# Fitting a helical minibinder to a fungal lectin domain

How can two helices grip a surface that mixes hydrophobic side chains, exposed backbone and charges of both signs? The binder has to bury the greasy parts without stranding polar groups away from water. That is the problem posed by this site on a ricin B lectin domain-containing protein from Candolleomyces.

Target sequence: MALVVGKKIITNVQHFNRVADLEGSAVNAPIIGFKRHGQANQIFNFEPTENTQVKISIRVGNQDVYVASVDPSAGAPLRGVDGGVFSLYTVHQRPGEVFKISIESGGRDLFWTLENDAEKTRVTLQPENGGANQLWAPEAV

Starting binder, 68 residues: NEEDEAEPELTPEEERIFERLFRELAQAIGPLLKNGDDDDEAELAETSRRWQALLKFRRAIRARRRRQ

Co-folded model of the target and the binder:
């Protein structure tokens, strides 16, 4: 079973009209749930590392920004940052080609979560809730 | 990009049908995520594949209508 690797548009399983999106294709902007249009700010590149974790980047103009959370905590947003800053994420593949994305903070795992269907709702880090709003489906680009 | 903000709409009835089907599949997935036995894993795989097939089908309809 292969890990999620390479360029993906990722759709929230609970909130099926929302994909992950770097708001406004802007450096330091939050990652939000937005309607799918397939432009560069919705294409997340999952880059493997030595420790089975990934860095996740988005193309902004002529540079890549990386999804980071500087001080991850429950409720914290994710942002696309420049300057070589990144976070390491664990991809938890689930049956049926869906997955969860986590980062460890304070001895616990926090998961990429979309809390509701409202346009531009921020993707936040939350403790595991066992729900489909922490589940994402990849579309290869 | 063929899926920008001007994407053709589904009919109101089509929107309601897709919304119901997606919601039912997502609701079925949640409980299966919490269990780890072999039967639940197989059902999760099947349900998730159906969810993805539905997503791809709706997108294909929209893409076809955008070109027309």
């Amino acid at each position: 079973m292969a890990l999620v690797v390479g360029k993906k548009i990722i759709t929230n399983v609970q909130h099926f009209n929302r994909v992950a999106d770097l708001e406004g294709s802007a450096v330091n902007a939050p990652i939000i749930g937005f309607k799918r249009h397939g432009q560069a700010n919705q294409i997340f590149n999952f880059e493997p590392t030595e420790n089975t974790q990934v860095k996740i980047s988005i193309r902004v103009g002529n540079q890549d920004v990386y999804v980071a959370s500087v001080d991850p905590s429950a409720g914290a947003p994710l942002r696309g940052v420049d300057g070589g800053v990144f976070s390491l994420y664990t991809v938890h593949q689930r049956p049926g080609e869906v997955f969860k994305i986590s980062i460890e903070s304070g001895g616990r795992d926090l998961f990429w979560t979309l809390e509701n269907d409202a346009e531009k709702t921020r993707v936040t880090l939350q403790p595991e809730n066992g729900g489909a709003n922490q589940l994402w489906a990849p579309e290869a680009v | 990009n063929e899926e920008d903000e001007a994407e053709p709409e589904l009919t109101p009835e089509e929107e309601r049908i897709f919304e119901r089907l997606f919601r039912e599949l997502a609701q079925a997935i949640g409980p299966l995520l919490k269990n780890g036995d072999d039967d639940d894993e197989a059902e999760l795989a099947e349900t998730s594949r159906r969810w993805q097939a539905l997503l791809k089908f709706r997108r294909a309809i929209r893409a076809r209508r955008r070109r027309q």

Every structure and every change in binding described here comes from computation, and none has been checked by measurement. Each variant edits the baseline, meaning the best binder so far, and is compared with it.

## 1. I29V

The binder's I29, in helix 1, grazes the target's V13, A132 and L135. Would you expect I29V to destabilise the complex?

Yes, the complex is predicted to be less stable. Valine settles against A132 alone, and the binder's E41 loses contact with the target's P95. Isoleucine's extra carbon may help it span this hydrophobic patch.

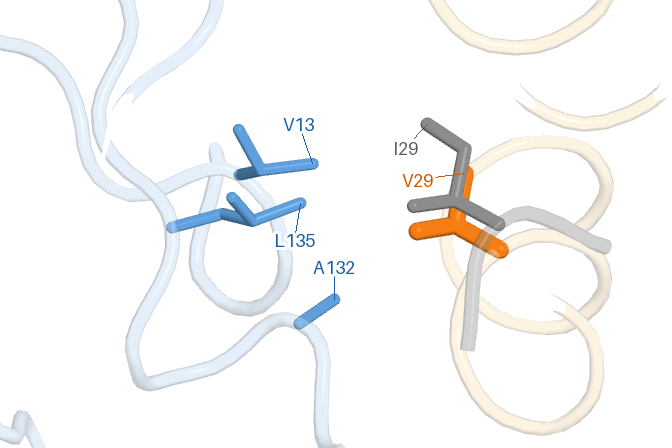
I29V near the target's V13, A132 and L135, with the old side chain gray, the new one orange and target residues blue. Each close-up shows one of several predicted models, with close polar atoms joined by dashes; a bond that most other predictions lack is treated as absent in the text.

## 2. R49H

In helix 2, R49 only brushes the target's G96. Does R49H make the binder bind better?

Yes, predicted binding goes up, and this becomes the baseline. Histidine rests against G96, plausibly because a flat ring suits the exposed backbone of glycine. Elsewhere, the binder's N35 gains a hydrogen bond to the target's R94, while its K34 leaves the target's G130.

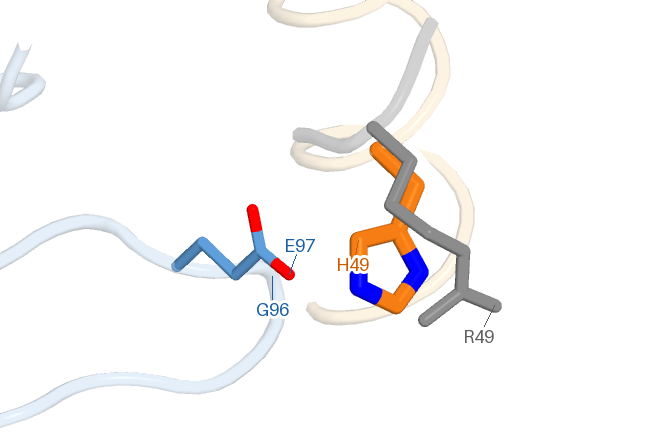
R49H beside the target's G96 and E97.

## 3. I29W+G30S+H49T

I29 skims the target's V13, A132 and L135, G30 skims G130 and A132, and H49 lies against G96. Does I29W+G30S+H49T damage the interface?

Yes, binding is predicted to suffer badly, and no reliable bound arrangement emerges. Larger side chains at 29 and 30 might crowd the target's loop, but no edit can be singled out.

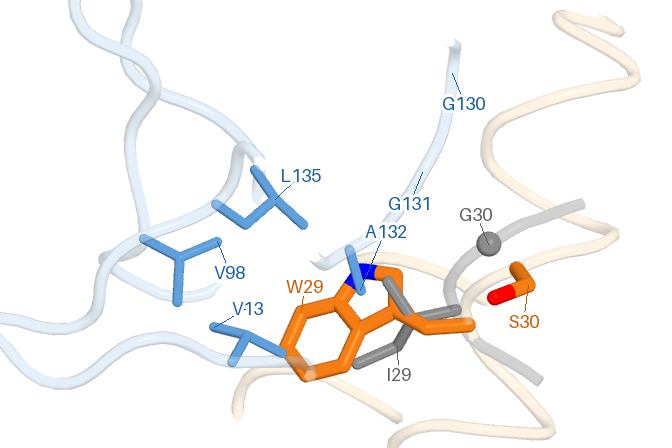
I29W and G30S near the target's V13, G130, A132 and L135.

## 4. Q52R

Q52, in helix 2, hydrogen-bonds to the backbone of the target's E97. Is complex formation favoured or disfavoured by Q52R?

Neither, by prediction, so the baseline stands. Arginine keeps that bond and adds another to the target's P138 backbone, plus a salt bridge with E97. The binder's N35 loses its hydrogen bond as K34 regains contact. The cost of desolvating and immobilising arginine may cancel its gains.

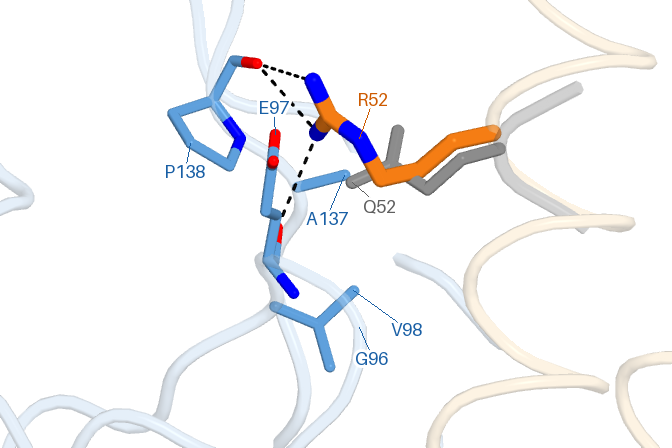
Q52R among the target's G96, E97, V98 and P138.

## 5. I29L

Return to I29 and its light contacts with the target's V13, A132 and L135. Where does I29L land relative to the baseline?

Below it, in predicted binding. Leucine, like valine, contacts only A132, and the binder's N35 loses its bond to the target's R94. Since leucine and isoleucine are the same size, shape probably matters here too.

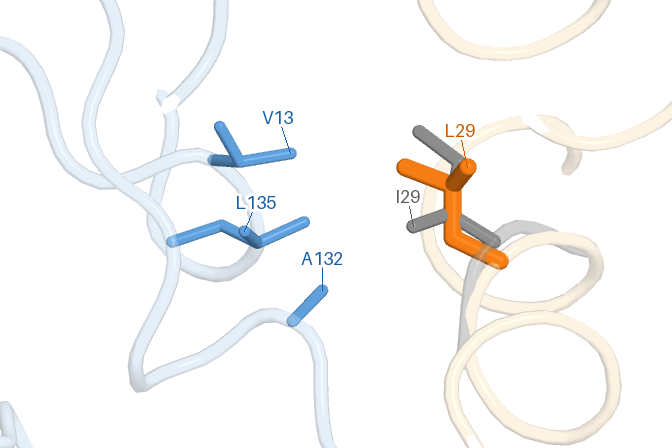
I29L facing the target's V13, A132 and L135.

## 6. K56N

K56, in helix 2, makes no lasting contact with the target. How would you describe the impact of K56N on binding?

Negative, the prediction says. Asparagine makes no lasting contact either. The binder's N35 lets go and K34 returns, but that also happens with the neutral Q52R, so contacts do not explain the result. Asparagine's poor fit to helices might contribute.

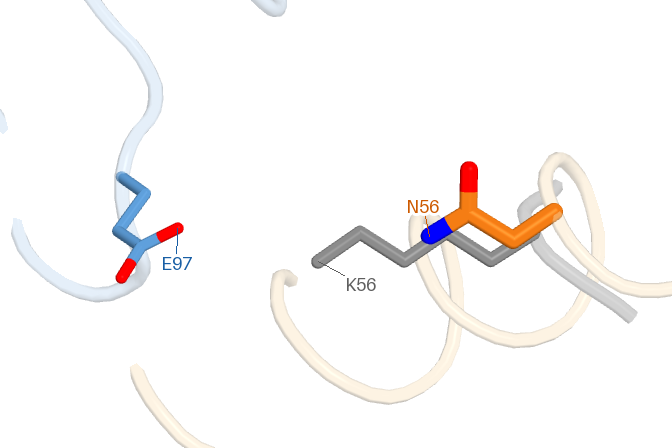
K56N near the target's E97.

## 7. E19M

E19, in helix 1, leans on the target's F16. Would you expect E19M to destabilise the complex?

Yes, predicted stability falls sharply. Methionine still touches F16, and only the familiar exchange between the binder's N35 and K34 occurs, leaving the large drop unexplained. Glutamate may offer something beyond packing, such as a charged tip suited to water.

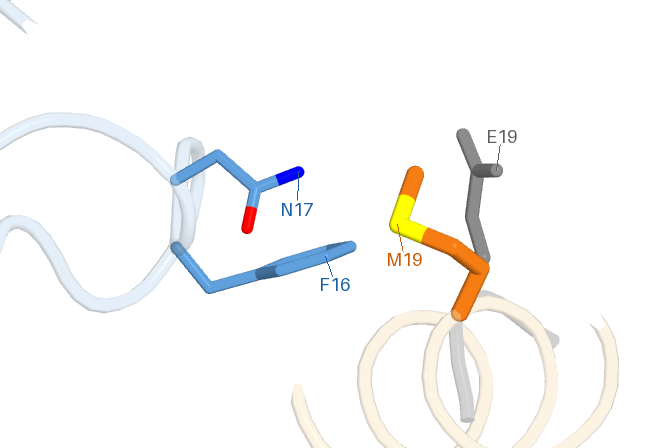
E19M beside the target's F16 and N17.

## 8. F22W

One helical turn along, the binder's F22 also meets the target's F16. Does F22W improve binding?

No, predicted binding is far worse, and the binder cannot be placed with confidence. The space beside F16 may accommodate a phenyl ring but not the broader indole.

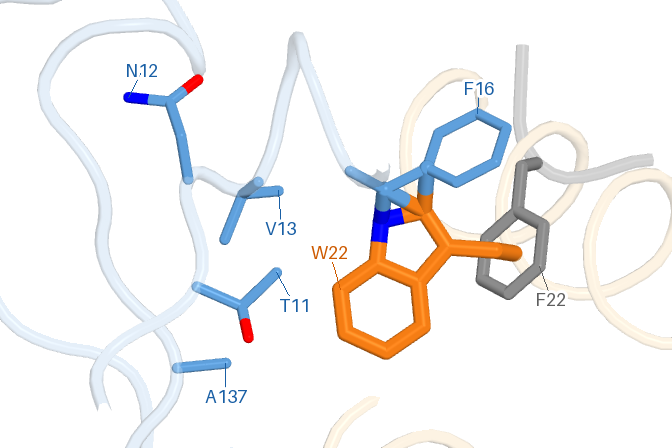
F22W near the target's V13, F16 and A137.

## 9. E19W

Consider E19 again, resting against the target's F16. Does E19W damage the interface?

Yes, predicted binding suffers severely, with no dependable model of the complex. Both hydrophobic replacements fare poorly, which suggests that this position needs glutamate's charge or polarity despite its aromatic neighbour.

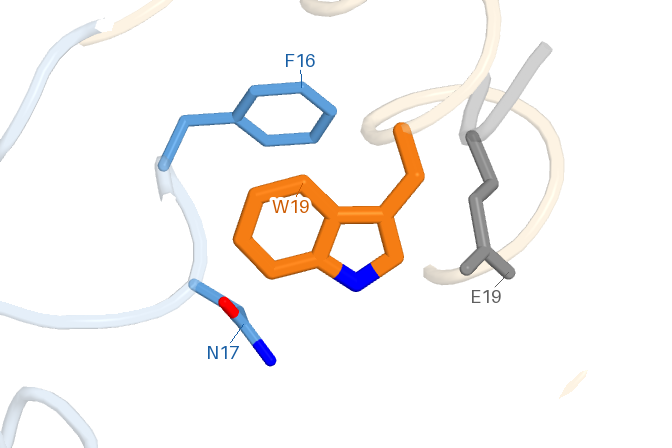
E19W beside the target's F16 and N17.

## 10. A45G+S48A+H49R

Along helix 2, A45 contacts the target's P95, and H49 contacts G96. Between them, S48 hydrogen-bonds to the P95 backbone and touches G96 and V98. Is complex formation favoured or disfavoured by A45G+S48A+H49R?

Favoured, by prediction, and all three edits enter the baseline, restoring the original R49. A48 keeps the G96 and V98 contacts without the hydrogen bond, while G45 and R49 only graze the target. The binder's K34 again takes over from N35. Smaller side chains may let the helix sit more snugly, though no single edit can take the credit.

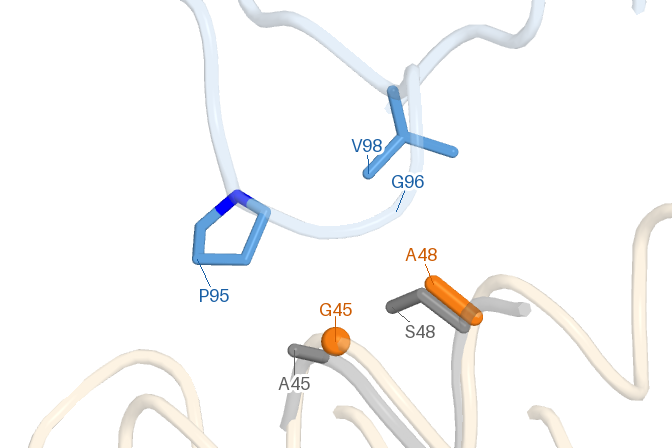
S48A and A45G against the target's P95, G96 and V98.

## 11. W51H

W51, in helix 2, covers the target's T11, V13, F16 and A137 and hydrogen-bonds to the V13 backbone. Where does W51H land relative to the baseline?

Below it, as modelled. Histidine keeps the hydrogen bond but lies against V13 alone. The binder's L33, R49 and Q52 pick up contacts, which apparently cannot make up for the smaller ring in this baseline.

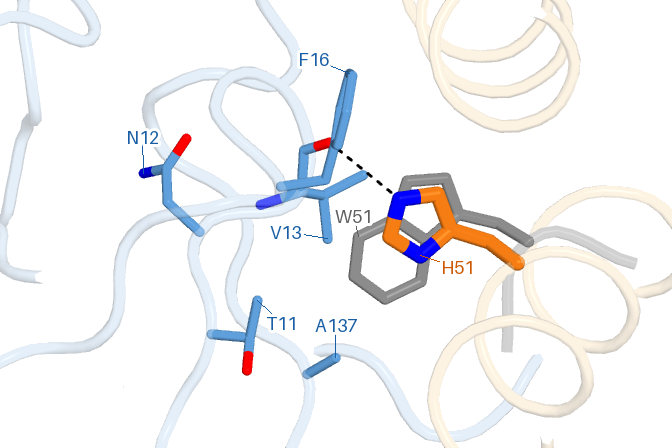
W51H among the target's T11, V13, F16 and A137.

## 12. E5K

E5 lies in the binder's N-terminal loop and has no persistent target contact. What impact does E5K have on binding?

A negligible one is predicted, and the baseline stays. Lysine finds no steady partner either, so the reversed charge probably just faces water.

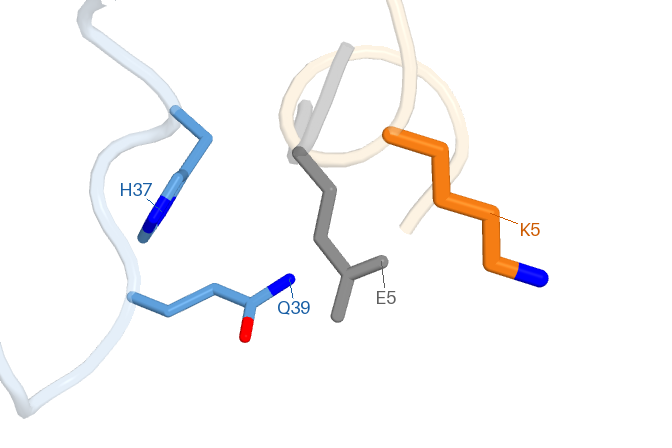
E5K with the target's H37 and Q39.

## 13. W51R+R58F+R59H

W51 covers the target's patch around V13 and F16. Further along helix 2, R58 hydrogen-bonds to the target's N17 and F16 backbone, while R59 forms a salt bridge with E139 near the like-charged R36. Would you expect W51R+R58F+R59H to destabilise the complex?

Yes, predicted stability drops steeply, and no trustworthy binding mode remains. The edits bring charge to a hydrophobic patch, remove hydrogen-bond donors and probably break a salt bridge, but their effects cannot be separated.

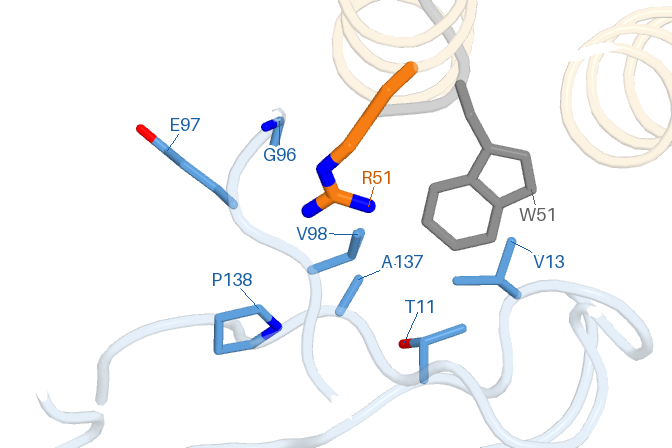
W51R, overlaid on the baseline's pose, near the target's T11, V13, E97 and A137.

## 14. A26V

A26, in helix 1, just reaches the target's V13, Q14 and A132. Does A26V make the binder bind better?

Yes, predicted binding rises, and V26 joins the baseline. Valine presses against Q14, the binder's L33 gains contact with the target's A132, and its Q52 adds a hydrogen bond to the target's G96 backbone. The extra methyl groups likely fill a gap and help seat both helices.

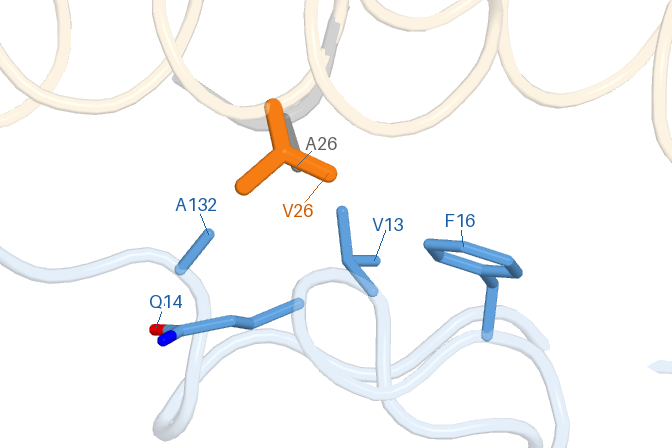
A26V facing the target's V13, Q14, F16 and A132.

## 15. E41D+W51H+Q52R

E41, in helix 2, forms a salt bridge with the target's R94 and touches P95. W51 spans the patch around V13, and Q52 bonds to the backbones of G96 and E97. Does E41D+W51H+Q52R damage the interface?

No, predicted binding holds about level, and the baseline is unchanged. D41 keeps P95 but loses the salt bridge, and H51 retains only V13. R52 trades backbone bonds for contact with E97 and V98 and a salt bridge with E97. Gains may offset losses, or each edit may matter little.

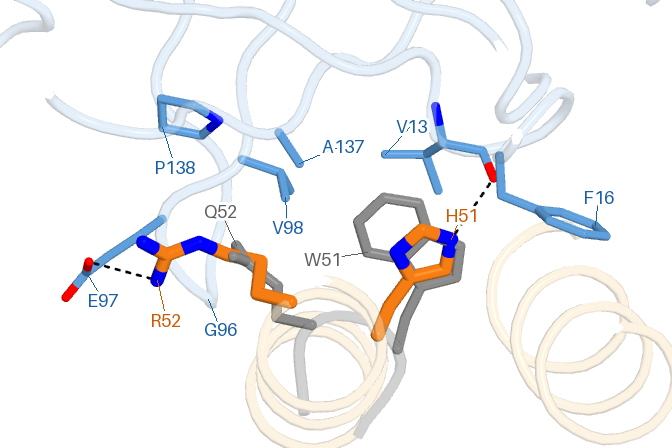
Q52R and W51H near the target's V13, F16, E97 and V98.

## 16. W51H

In the baseline carrying V26, W51 still contacts the target's T11, V13, F16 and A137. Is complex formation favoured or disfavoured by W51H alone?

Neither, in this prediction, so W51 stays. Histidine again holds only V13, hydrogen bond included, while the binder's Q52 and R59 gain contact with the target's A137 and R36, respectively. This edit hurt before A26V, so the added packing from valine may reduce reliance on the large ring.

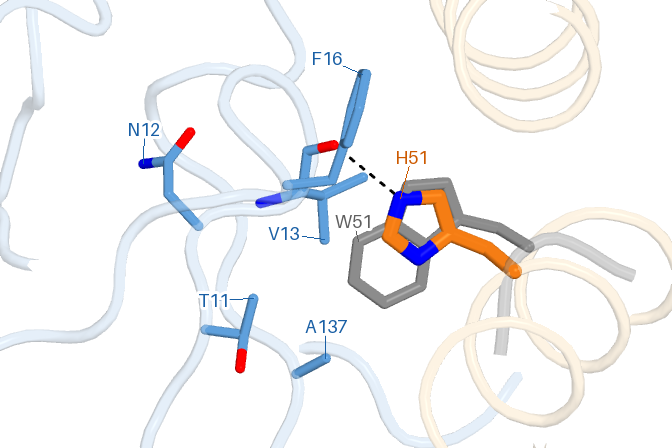
W51H beside the target's T11, V13, F16 and A137.

## 17. E7I+R49M+L55Q

E7, in the N-terminal loop, brushes the target's R36. In helix 2, R49 brushes G96 and L55 rests on T11. Where does E7I+R49M+L55Q land relative to the baseline?

Far below it in predicted binding, with no convincing docked structure. L55Q is a suspect because it makes a hydrophobic contact polar, but the other edits may contribute.

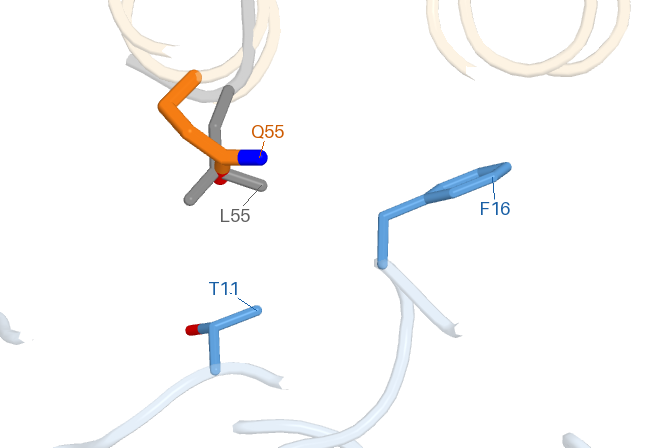
L55Q, overlaid on the baseline's pose, near the target's T11 and F16.

## 18. L55T

Now take L55 by itself, lying against the target's T11. How would you describe the impact of L55T?

Strongly negative, by prediction. Threonine makes no stable contact, and the binder shifts: its E2 meets the target's F34, and its K34 leaves the target's G130. Leucine's reach and hydrophobicity probably help hold helix 2 in place.

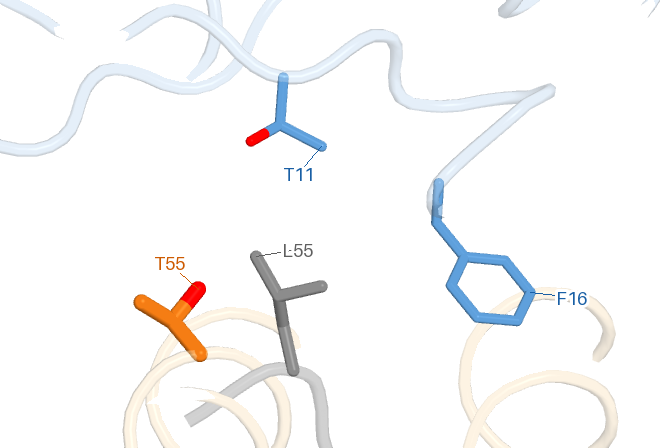
L55T near the target's T11 and F16.

## What this target wants from a binder

The best design carries A26V+A45G+S48A. It is predicted to bind far better than the start, with a confidently modelled interface.

Final binder: NEEDEAEPELTPEEERIFERLFRELVQAIGPLLKNGDDDDEAELGETARRWQALLKFRRAIRARRRRQ

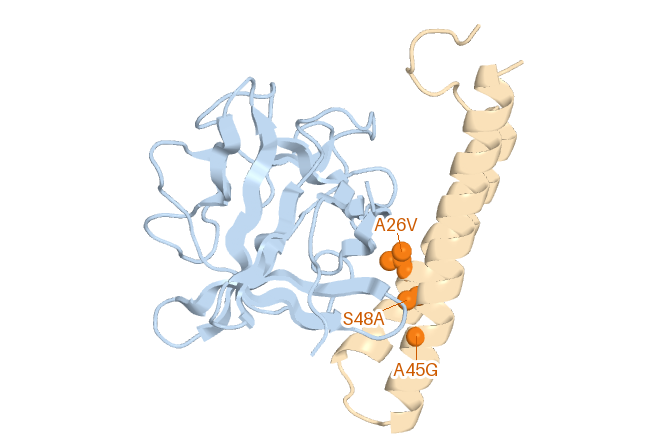
The whole final complex, with the target pale blue, the binder pale orange and side chains that differ from the start as orange spheres.

The predictions favour closely fitted side chains around the target's T11, V13, Q14 and F16. On helix 1, that means glutamate at 19, phenylalanine at 22, valine at 26 and isoleucine at 29. On helix 2, it means leucine at 55 and a hydrogen-bonding ring at 51. Tryptophan covers more surface there, though histidine does about as well once V26 is present.

Opposite the target's P95, G96 and V98, the models favour small residues at 45 and 48, tested only together and alongside R49. Position 52 accepts glutamine or arginine. The binder's L33, K34 and L44 add packing, R58 supplies hydrogen bonds, and E41 and R59 pair with the target's R94 and E139, although none of these was edited alone.

The predictions argue against hydrophobic replacements at 19, tryptophan at 22, valine or leucine at 29, threonine at 55 and asparagine at 56. They also suggest that extra contacts need not mean tighter binding, and that an edit's effect can depend on the rest of the binder.